# Designing a minibinder against a universal stress protein

The target is a universal stress protein from Alphaproteobacteria: MYQHLLVATDGSELSLKGLEHGLALASALDAKITILSVSQPMHPDSVRAAKLAGLDDAVSRHDRQLEYLATERFAFVQDRARHHDVKMELTHEIDDSPAETIVRIAEQKACDLIVMSSHGRRGIQKLLLGSQTSEVLVKTSVPVLVVR

The starting design is a 72-residue minibinder: SREEAIRERVMRFLDLFLPIKRILKELGMDRDASLALNSEGGILEFPLDDDGVTEEDLREQANAFYERVVNQ

The predicted pose of the binder on its target:
């Protein structure tokens, strides 16, 4: 029986579909759910340019803006979750590898299902996955619910 | 061993797949969804909206996958 789900979201409409699946499933399973948002750090070239320009607080300002955007995203997630009656945890990470972060957090929190939205391509094979979802799948032993 | 790890992951996947399928189907959320697992010999992916697939069919497909992987 699943006890702790991880939902990865980037705030897009596609990721909202995965969020709704994760919330409904966690409610039906009486499981805990962690909502993970991963944001990109300031690009190294931009950090270097800011340092040369004497903008010593550029990284911290960039990171605070990312935390603010995550807070807005999480307020939206909490509003969507009001009707599901689930034990929910909201986690924001700043990392340049979303897939490695998803796998690490799932392991650290002992999650037993990962829920992700994926852009599928229409083709001859039904195994086409978005690059981020594919990267998570090759790096984890945790089952992944893929929502398209 | 590698074979044992693959077998355990495949069997766990099968044991957990059907509850997810039943719940999402009851909620009307099984369309365009699939459950996937890395078995260390490849990725297994089964759609959740195929009502014609029995538990026996899933076990047969998983066993065939396992046999193919370990006999390479």
């Amino acid at each position: 029986m699943y006890q702790h789900l991880l939902v990865a979201t980037d705030g897009s409409e596609l990721s909202l579909k995965g969020l709704e699946h994760g919330l409904a499933l966690a409610s039906a399973l009486d499981a805990k759910i962690t909502i993970l948002s991963v944001s990109q750090p300031m690009h190294p070239d931009s950090v270097r340019a800011a340092k040369l320009a004497g903008l010593d607080d550029a990284v911290s300002r960039h990171d605070r803006q990312l935390e603010y955007l995550a807070t807005e995203r999480f307020a939206f997630v909490q509003d969507r979750a009001r009707h599901h009656d689930v034990k929910m945890e909201l986690t924001h990470e700043i990392d340049d590898s979303p897939a490695e972060t998803i796998v690490r957090i799932a392991e650290q929190k002992a999650c037993d299902l990962i829920v992700m939205s994926s852009h599928g391509r229409r083709g001859i094979q039904k195994l086409l996955l978005g690059s981020q979802t594919s990267e998570v799948l090759v790096k984890t032993s945790v089952p992944v619910l893929v929502v398209r | 061993s590698r074979e044992e790890a693959i077998r355990e992951r495949v069997m766990r996947f099968l044991d957990l797949f059907l509850p997810i399928k039943r719940i999402l189907k009851e909620l009307g959320m099984d369309r365009d969804a699939s459950l996937a697992l890395n078995s260390e010999g490849g990725i297994l992916e089964f759609p959740l909206d195929d009502d014609g697939v029995t538990e026996e069919d899933l076990r047969e497909q998983a066993n065939a996958f396992y046999e193919r992987v370990v006999n390479q």

The site has two adjoining parts. The binder's first strand pairs with the target strand running from Val144 to Val147, flanked by target Leu137 and Arg148. The binder's first helix and the following loop lie against a target helix carrying Lys17, His21, Ala24, Leu25, Ala28 and Leu29.

All structures and outcomes here are computed, and no binding has been measured. Each design is made from, and compared with, the best so far, called the reference.

## The paired strand and the helix face

S34E changes a binder serine that hydrogen bonds to target Val146 through the backbone and also to target Arg148. The variant's predicted interaction keeps the strength of the reference. Glu34 retains the backbone bond, packs against Val146 and forms a salt bridge with Arg148. Binder Glu45 loses its own bridge to that arginine, so one acid may simply replace another.

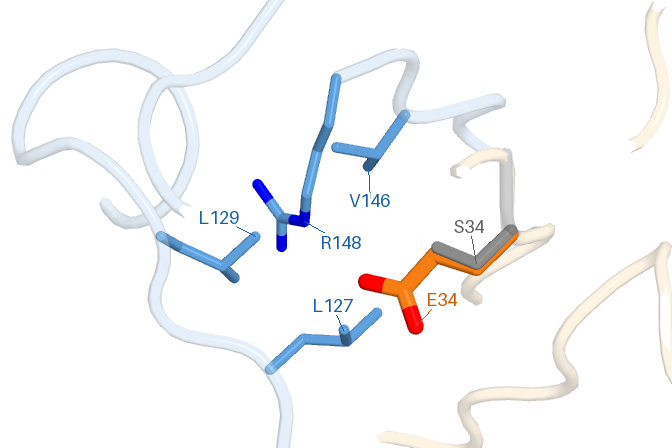
S34E near target Val146 and Arg148, with the old side chain gray, the new one orange and target residues blue. These views use one predicted model apiece and draw its polar contacts as dashes; only those that persist from model to model count as bonds in the text.

I23A shortens a binder side chain resting on target Leu25, Ala28 and Leu29. It has a neutral predicted influence on binding. Ala23 only grazes the two leucines, suggesting that full coverage from this position is dispensable here.

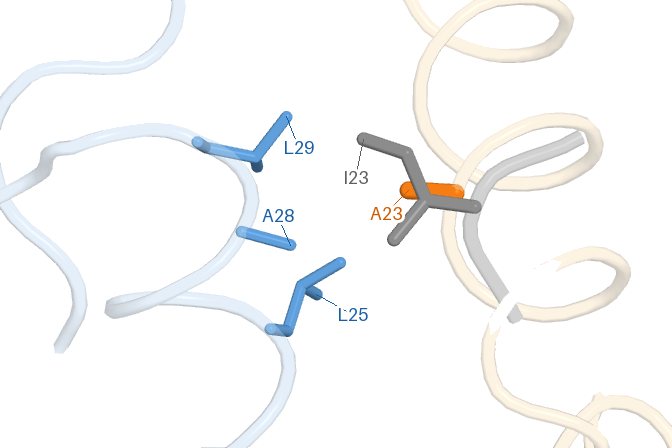
I23A opposite target Leu25, Ala28 and Leu29.

N38F replaces a binder asparagine that touches target Leu137 and hydrogen bonds to the backbone of Leu137 and Val138. The modelled interaction is greatly weakened, and the binder has no reliable placement. The ring may be too bulky so close to the target backbone.

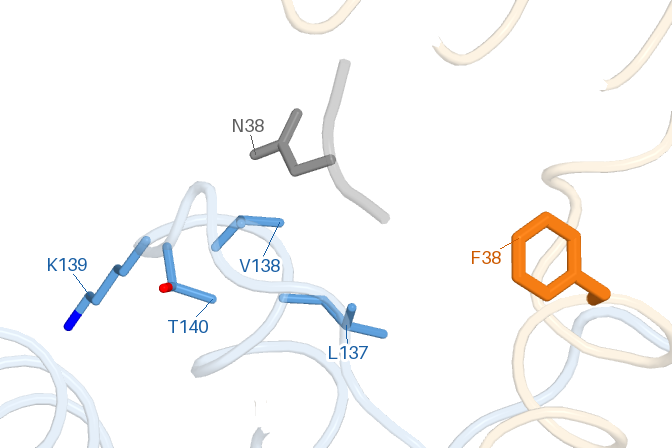
N38F, laid onto the reference pose, near target Leu137, Val138 and Thr140.

L24F+L27K changes binder Leu24, which contacts target His21, Leu25 and Leu145, and binder Leu27, which contacts target Ala24. Here predicted binding holds steady. Both new residues keep the same partners, probably because the ring suits the hydrophobic patch and lysine's carbon chain can stand in for leucine.

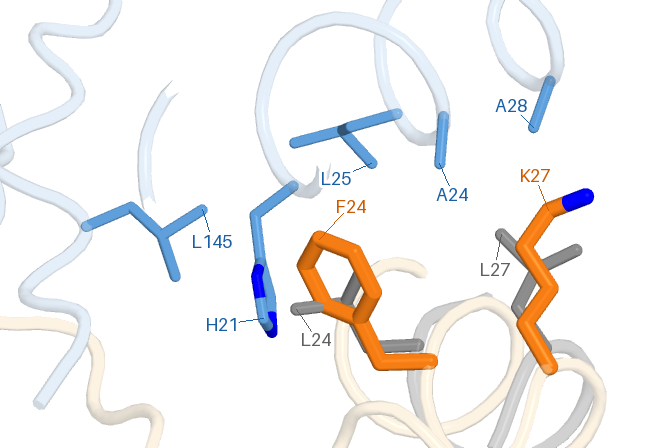
L24F+L27K beside target His21, Ala24, Leu25 and Leu145.

A36F+L37I alters the binder strand, where Ala36 touches target Leu137 and pairs with Val144, and Leu37 lies on target Pro143. The computed call is no change. Phe36 keeps those contacts and adds target Leu129 and Val146, while Ile37 stays on Pro143. Losses elsewhere, including the salt bridge from binder Asp32 to target Lys17, may offset the extra packing.

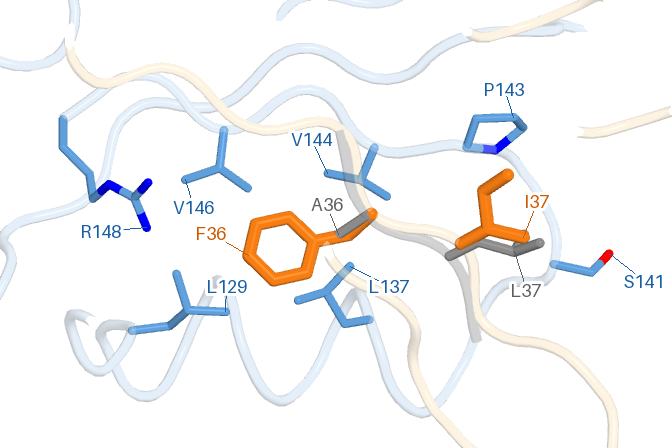
A36F+L37I among target Leu129, Leu137, Pro143 and Val146.

## The second strand and the hydrophobic center

I43D puts an acid on the binder's second strand, where isoleucine packs against target Leu137. The predicted interaction gains strength, and this design becomes the reference. Asp43 hardly reaches Leu137. Binder Asn38 trades its hydrogen bonds to the target backbone for packing on Val138, and binder Leu35 takes over from Leu37 on target Pro143. The strand may settle differently, but these contacts do not clearly explain the gain.

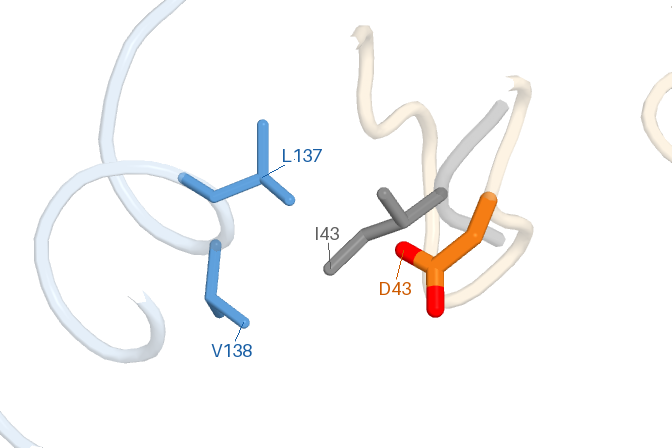
I43D near target Leu137 and Val138.

I23A+L35A trims binder Ile23, on target Leu25, Ala28 and Leu29, and binder Leu35, on target Pro143 and Leu145. The pair is predicted to disfavor binding strongly, and no dependable pose emerges. I23A was tolerated in the starting design, so suspicion falls on Leu35, or on removing both hydrophobic side chains at once.

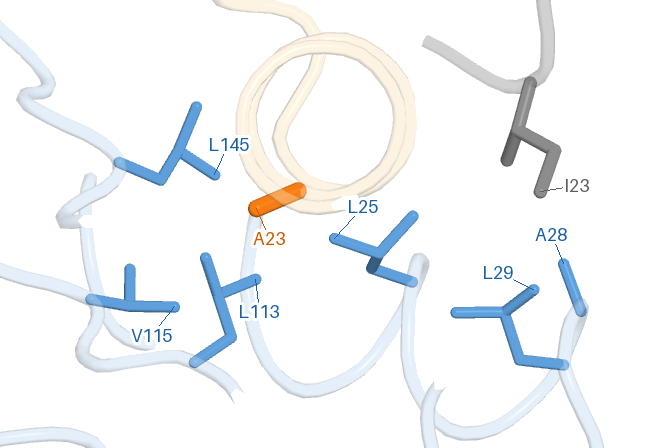
I23A from I23A+L35A, laid onto the reference pose, near target Leu25, Ala28 and Leu29.

P19E+L24F replaces binder Pro19, which has no stable target contact, and binder Leu24, on target His21, Leu25 and Leu145. The modelled interaction is strengthened, and both mutations join I43D in the reference. Glu19 packs on target Leu29, and Phe24 keeps the leucine's partners. Binder Asp30 gains a salt bridge to target Lys17 and takes over Met29's backbone hydrogen bond to His21. Removing a proline may regularize the helix, though neither mutation is tested alone.

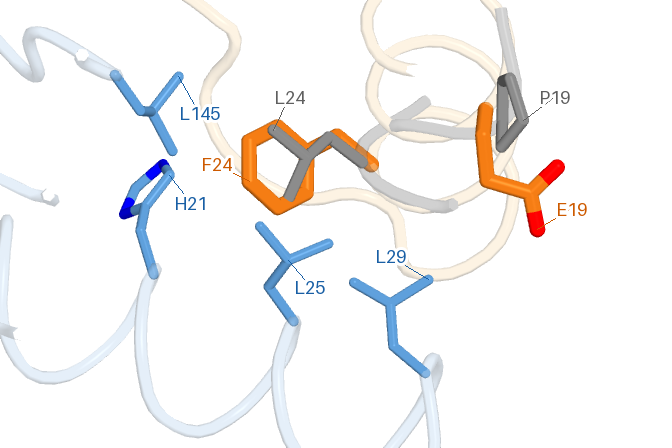
P19E+L24F against target His21, Leu25, Leu29 and Leu145.

## The first helix and neighboring loops

R12F+D30Y changes binder Arg12, which brushes target Tyr2, and binder Asp30, which engages target Lys17 and His21. The pair leaves predicted binding level. Phe12 packs on target Tyr2 and Pro143, whereas Tyr30 makes no lasting contact. A gain and a loss could cancel, or both could be minor.

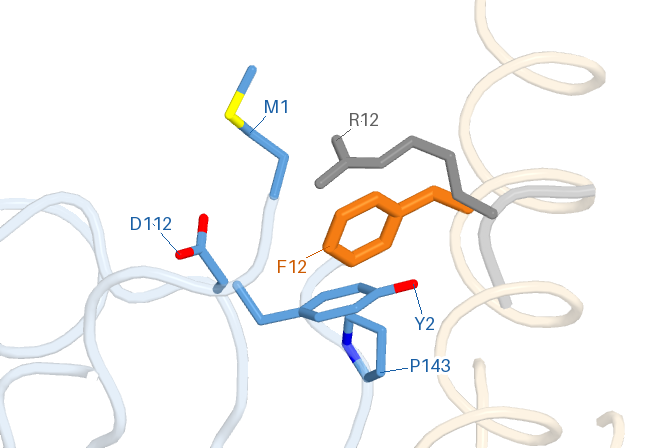
R12F from R12F+D30Y, near target Tyr2 and Pro143.

I23V+L48Y changes binder Ile23, on target Leu25, Ala28 and Leu29, and binder Leu48, just within reach of target Leu145. The prediction is again no change. Val23 gives up Leu29 while Tyr48 packs on Leu145, consistent with some freedom in side-chain size at both positions.

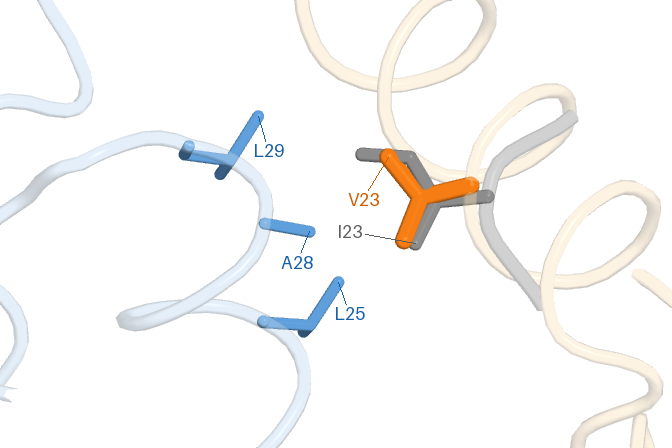
I23V from I23V+L48Y, facing target Leu25, Ala28 and Leu29.

## The strand pairing and its surroundings

L35Y+P47I replaces binder Leu35, on target Leu145, and binder Pro47, which has no steady contact. The predicted interaction loses a great deal of strength against the reference. Tyr35 still meets Leu145 and Ile47 stays off the target, while binder Asp30 lets go of target Lys17 and His21. The larger, more polar tyrosine may fit poorly, or the proline may support the binder's fold.

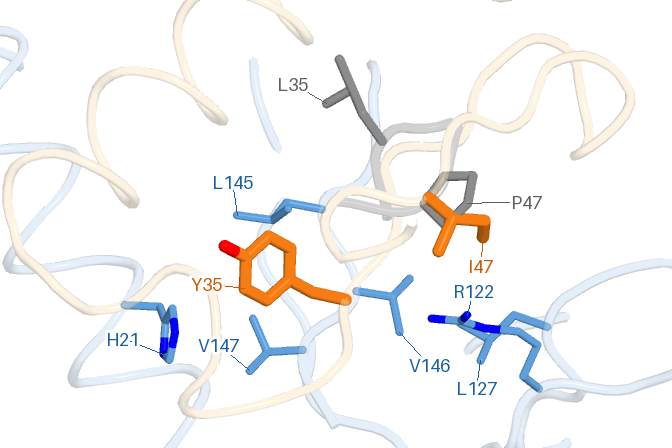
L35Y+P47I, with the reference binder laid onto the new pose, near target His21, Leu145 and Val147.

S34H+E45S changes binder Ser34, hydrogen bonded to target Val146 and Arg148, and binder Glu45, salt bridged to Arg148. Its computed influence on binding is neutral. His34 keeps both hydrogen bonds and packs on Val146, while Ser45 disengages. Binder Asp32 now forms a salt bridge with Arg148, which may compensate.

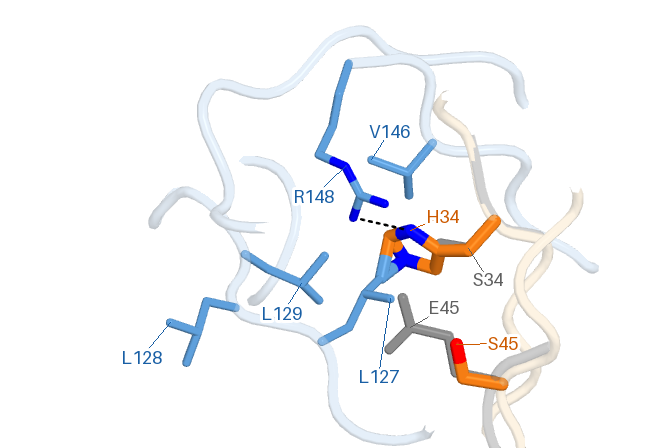
S34H+E45S near target Val146 and Arg148.

## The ends of the interface

E19F places a ring where binder Glu19 touches target Leu29. The modelled interaction is preserved. Phe19 covers target Leu25, Ala28 and Leu29, but binder Ile23 loses both leucines, so the packing appears to be handed over rather than enlarged.

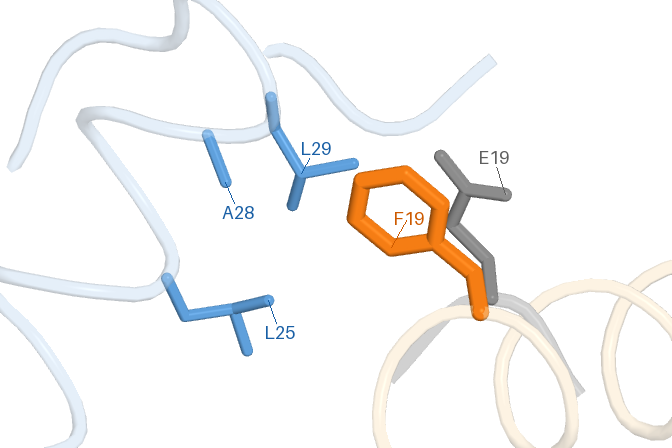
E19F over target Leu25, Ala28 and Leu29.

R9A+R68K changes binder Arg9, on target Ser141, and binder Arg68, which makes no stable contact from the second helix. Here predicted binding stays steady. Neither new residue holds the target, and binder Asp30 loses its contacts, suggesting that the Ser141 contact and the Lys17 bridge contribute little.

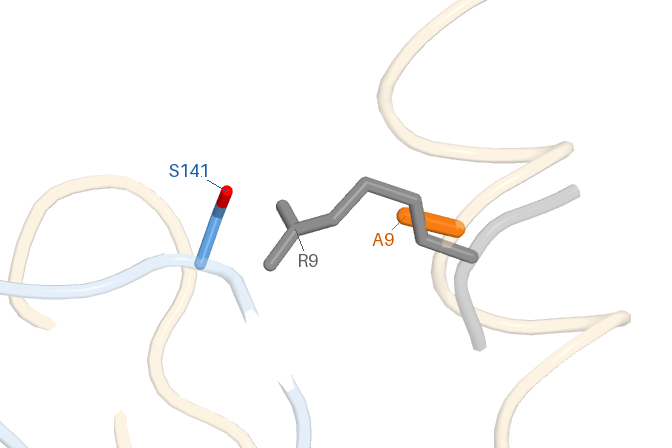
R9A from R9A+R68K, beside target Ser141.

F13L+N38S shrinks binder Phe13, on target Pro143, and binder Asn38, on target Leu137 and Val138. The computed call is a loss. Leu13 still touches Pro143, but Ser38 reaches only Leu137. Thinner packing at either position could be responsible, although other designs lose the Val138 contact without a penalty.

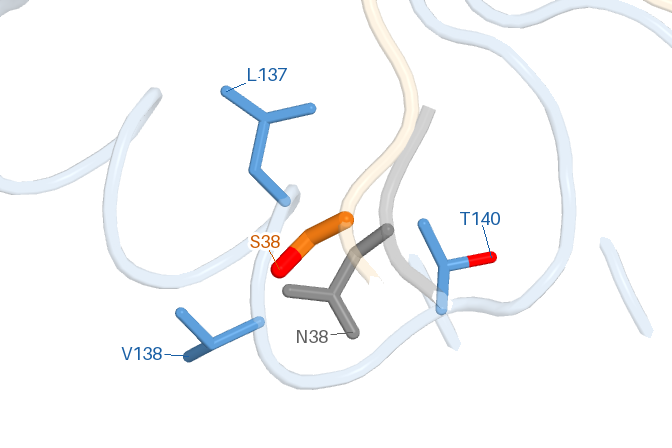
N38S from F13L+N38S, near target Leu137, Val138 and Thr140.

R9E+D30H alters binder Arg9, on target Ser141, and binder Asp30, on target Lys17 and His21. The predicted interaction matches the reference in strength. Glu9 only skims Ser141, and His30 makes no steady contact. Binder Asp32 picks up the Lys17 salt bridge and Met29 the His21 hydrogen bond, so the loop seems to have substitutes available.

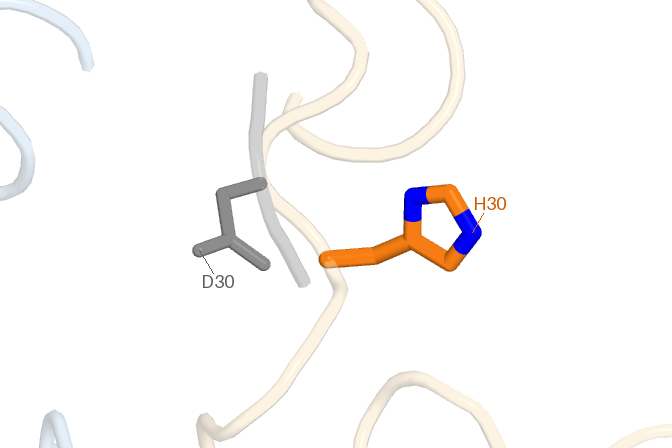
D30H from R9E+D30H, with the reference binder laid onto the new pose and no target residue close enough to draw.

S34L+E45Q replaces binder Ser34, bonded to target Val146 and Arg148, and binder Glu45, the arginine's salt-bridge partner. The pair is predicted to disfavor binding sharply, leaving the binder without a trustworthy pose. Since S34H+E45S tolerates losing the acid, the likelier problem is that leucine offers Arg148 no polar group, though the two mutations are not separated.

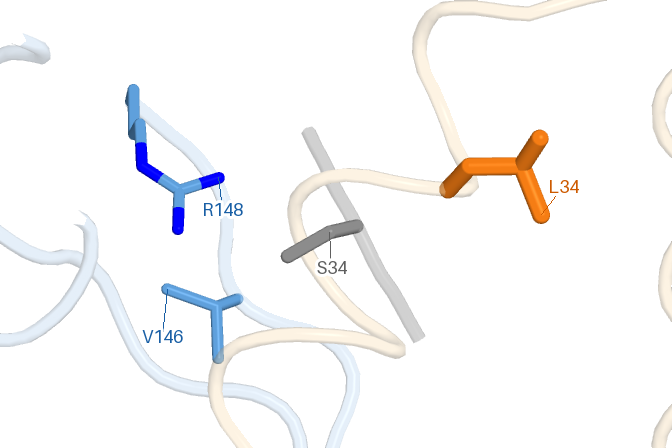
S34L from S34L+E45Q, laid onto the reference pose, near target Val146 and Arg148.

D30H alone changes the binder aspartate that engages target Lys17 and His21. The modelled interaction is maintained. His30 is again disengaged, with binder Asp32 and Met29 taking over, which supports the idea that these loop contacts are interchangeable.

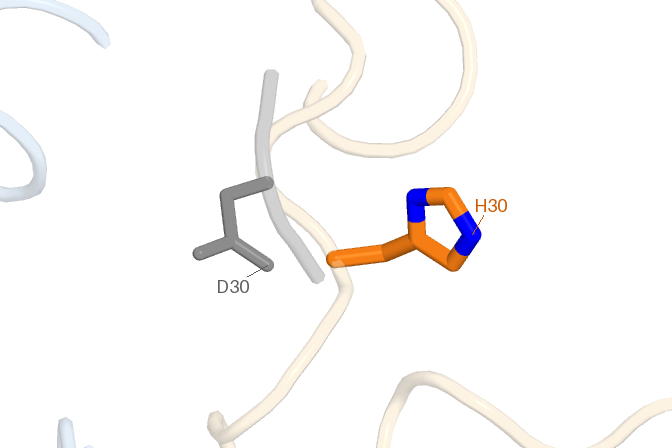
D30H, with the reference binder laid onto the new pose and no target residue near enough to show.

R9L swaps the binder arginine on target Ser141 for a hydrophobic residue. Here predicted binding is unchanged. Leu9 still packs on Ser141, while binder Asp30 loses its contacts and Met29 bonds to target His21. Together with the alanine and glutamate variants, this suggests that position 9 has little chemical preference.

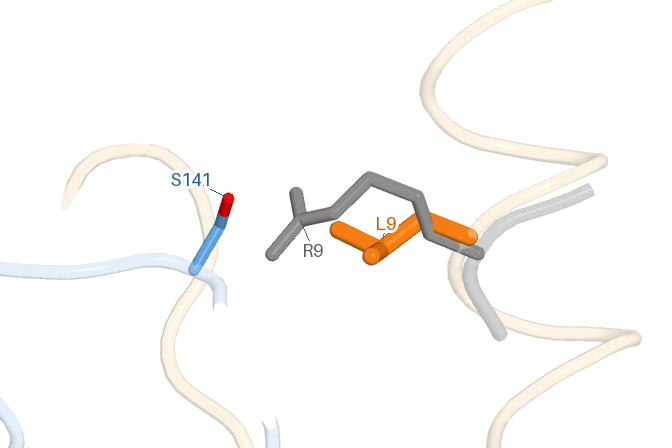
R9L next to target Ser141.

## What the target favors

The best design carries P19E+L24F+I43D and ranks far above the start, with a confidently predicted interface: SREEAIRERVMRFLDLFLEIKRIFKELGMDRDASLALNSEGGDLEFPLDDDGVTEEDLREQANAFYERVVNQ

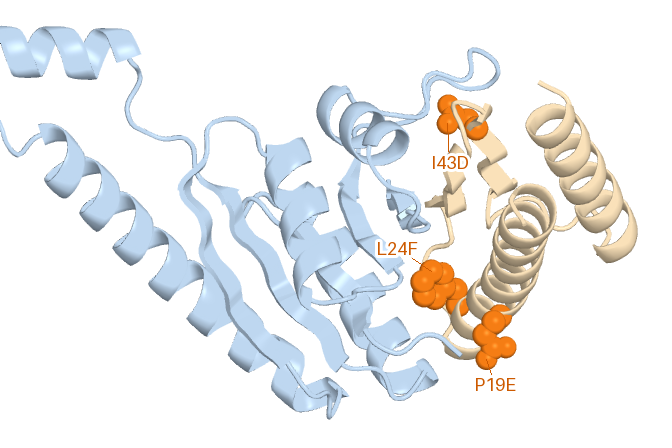
The final complex, with the target pale blue, the binder pale orange and the side chains that differ from the start as orange spheres.

The predictions favor a binder that pairs its backbone with the target strand, through positions 34 and 36, and covers the neighboring hydrophobic surface. Leucine is the supported choice at binder position 35, against target Leu145, as both designs replacing it fare much worse, each with a second mutation. Phe24 spans target His21, Leu25 and Leu145, while binder positions 19 and 23 share the patch around Leu29 and accept several sizes.

Near target Arg148, the predictions favor a polar residue at binder position 34, with serine, glutamate and histidine all tolerated. Near target Leu137, they favor keeping Asn38 and choosing aspartate over isoleucine at 43. Binder Phe13 on target Pro143 is worth retaining, and Glu19 with Phe24 is preferred to the original proline and leucine. Binder positions 9 and 30 are permissive.

The changes to avoid are phenylalanine at 38, shrinking 13 and 38 together, alanine at both 23 and 35, L35Y+P47I and S34L+E45Q. Added aromatic contacts at 12, 19, 36 or 48 bring no predicted gain in the designs tried.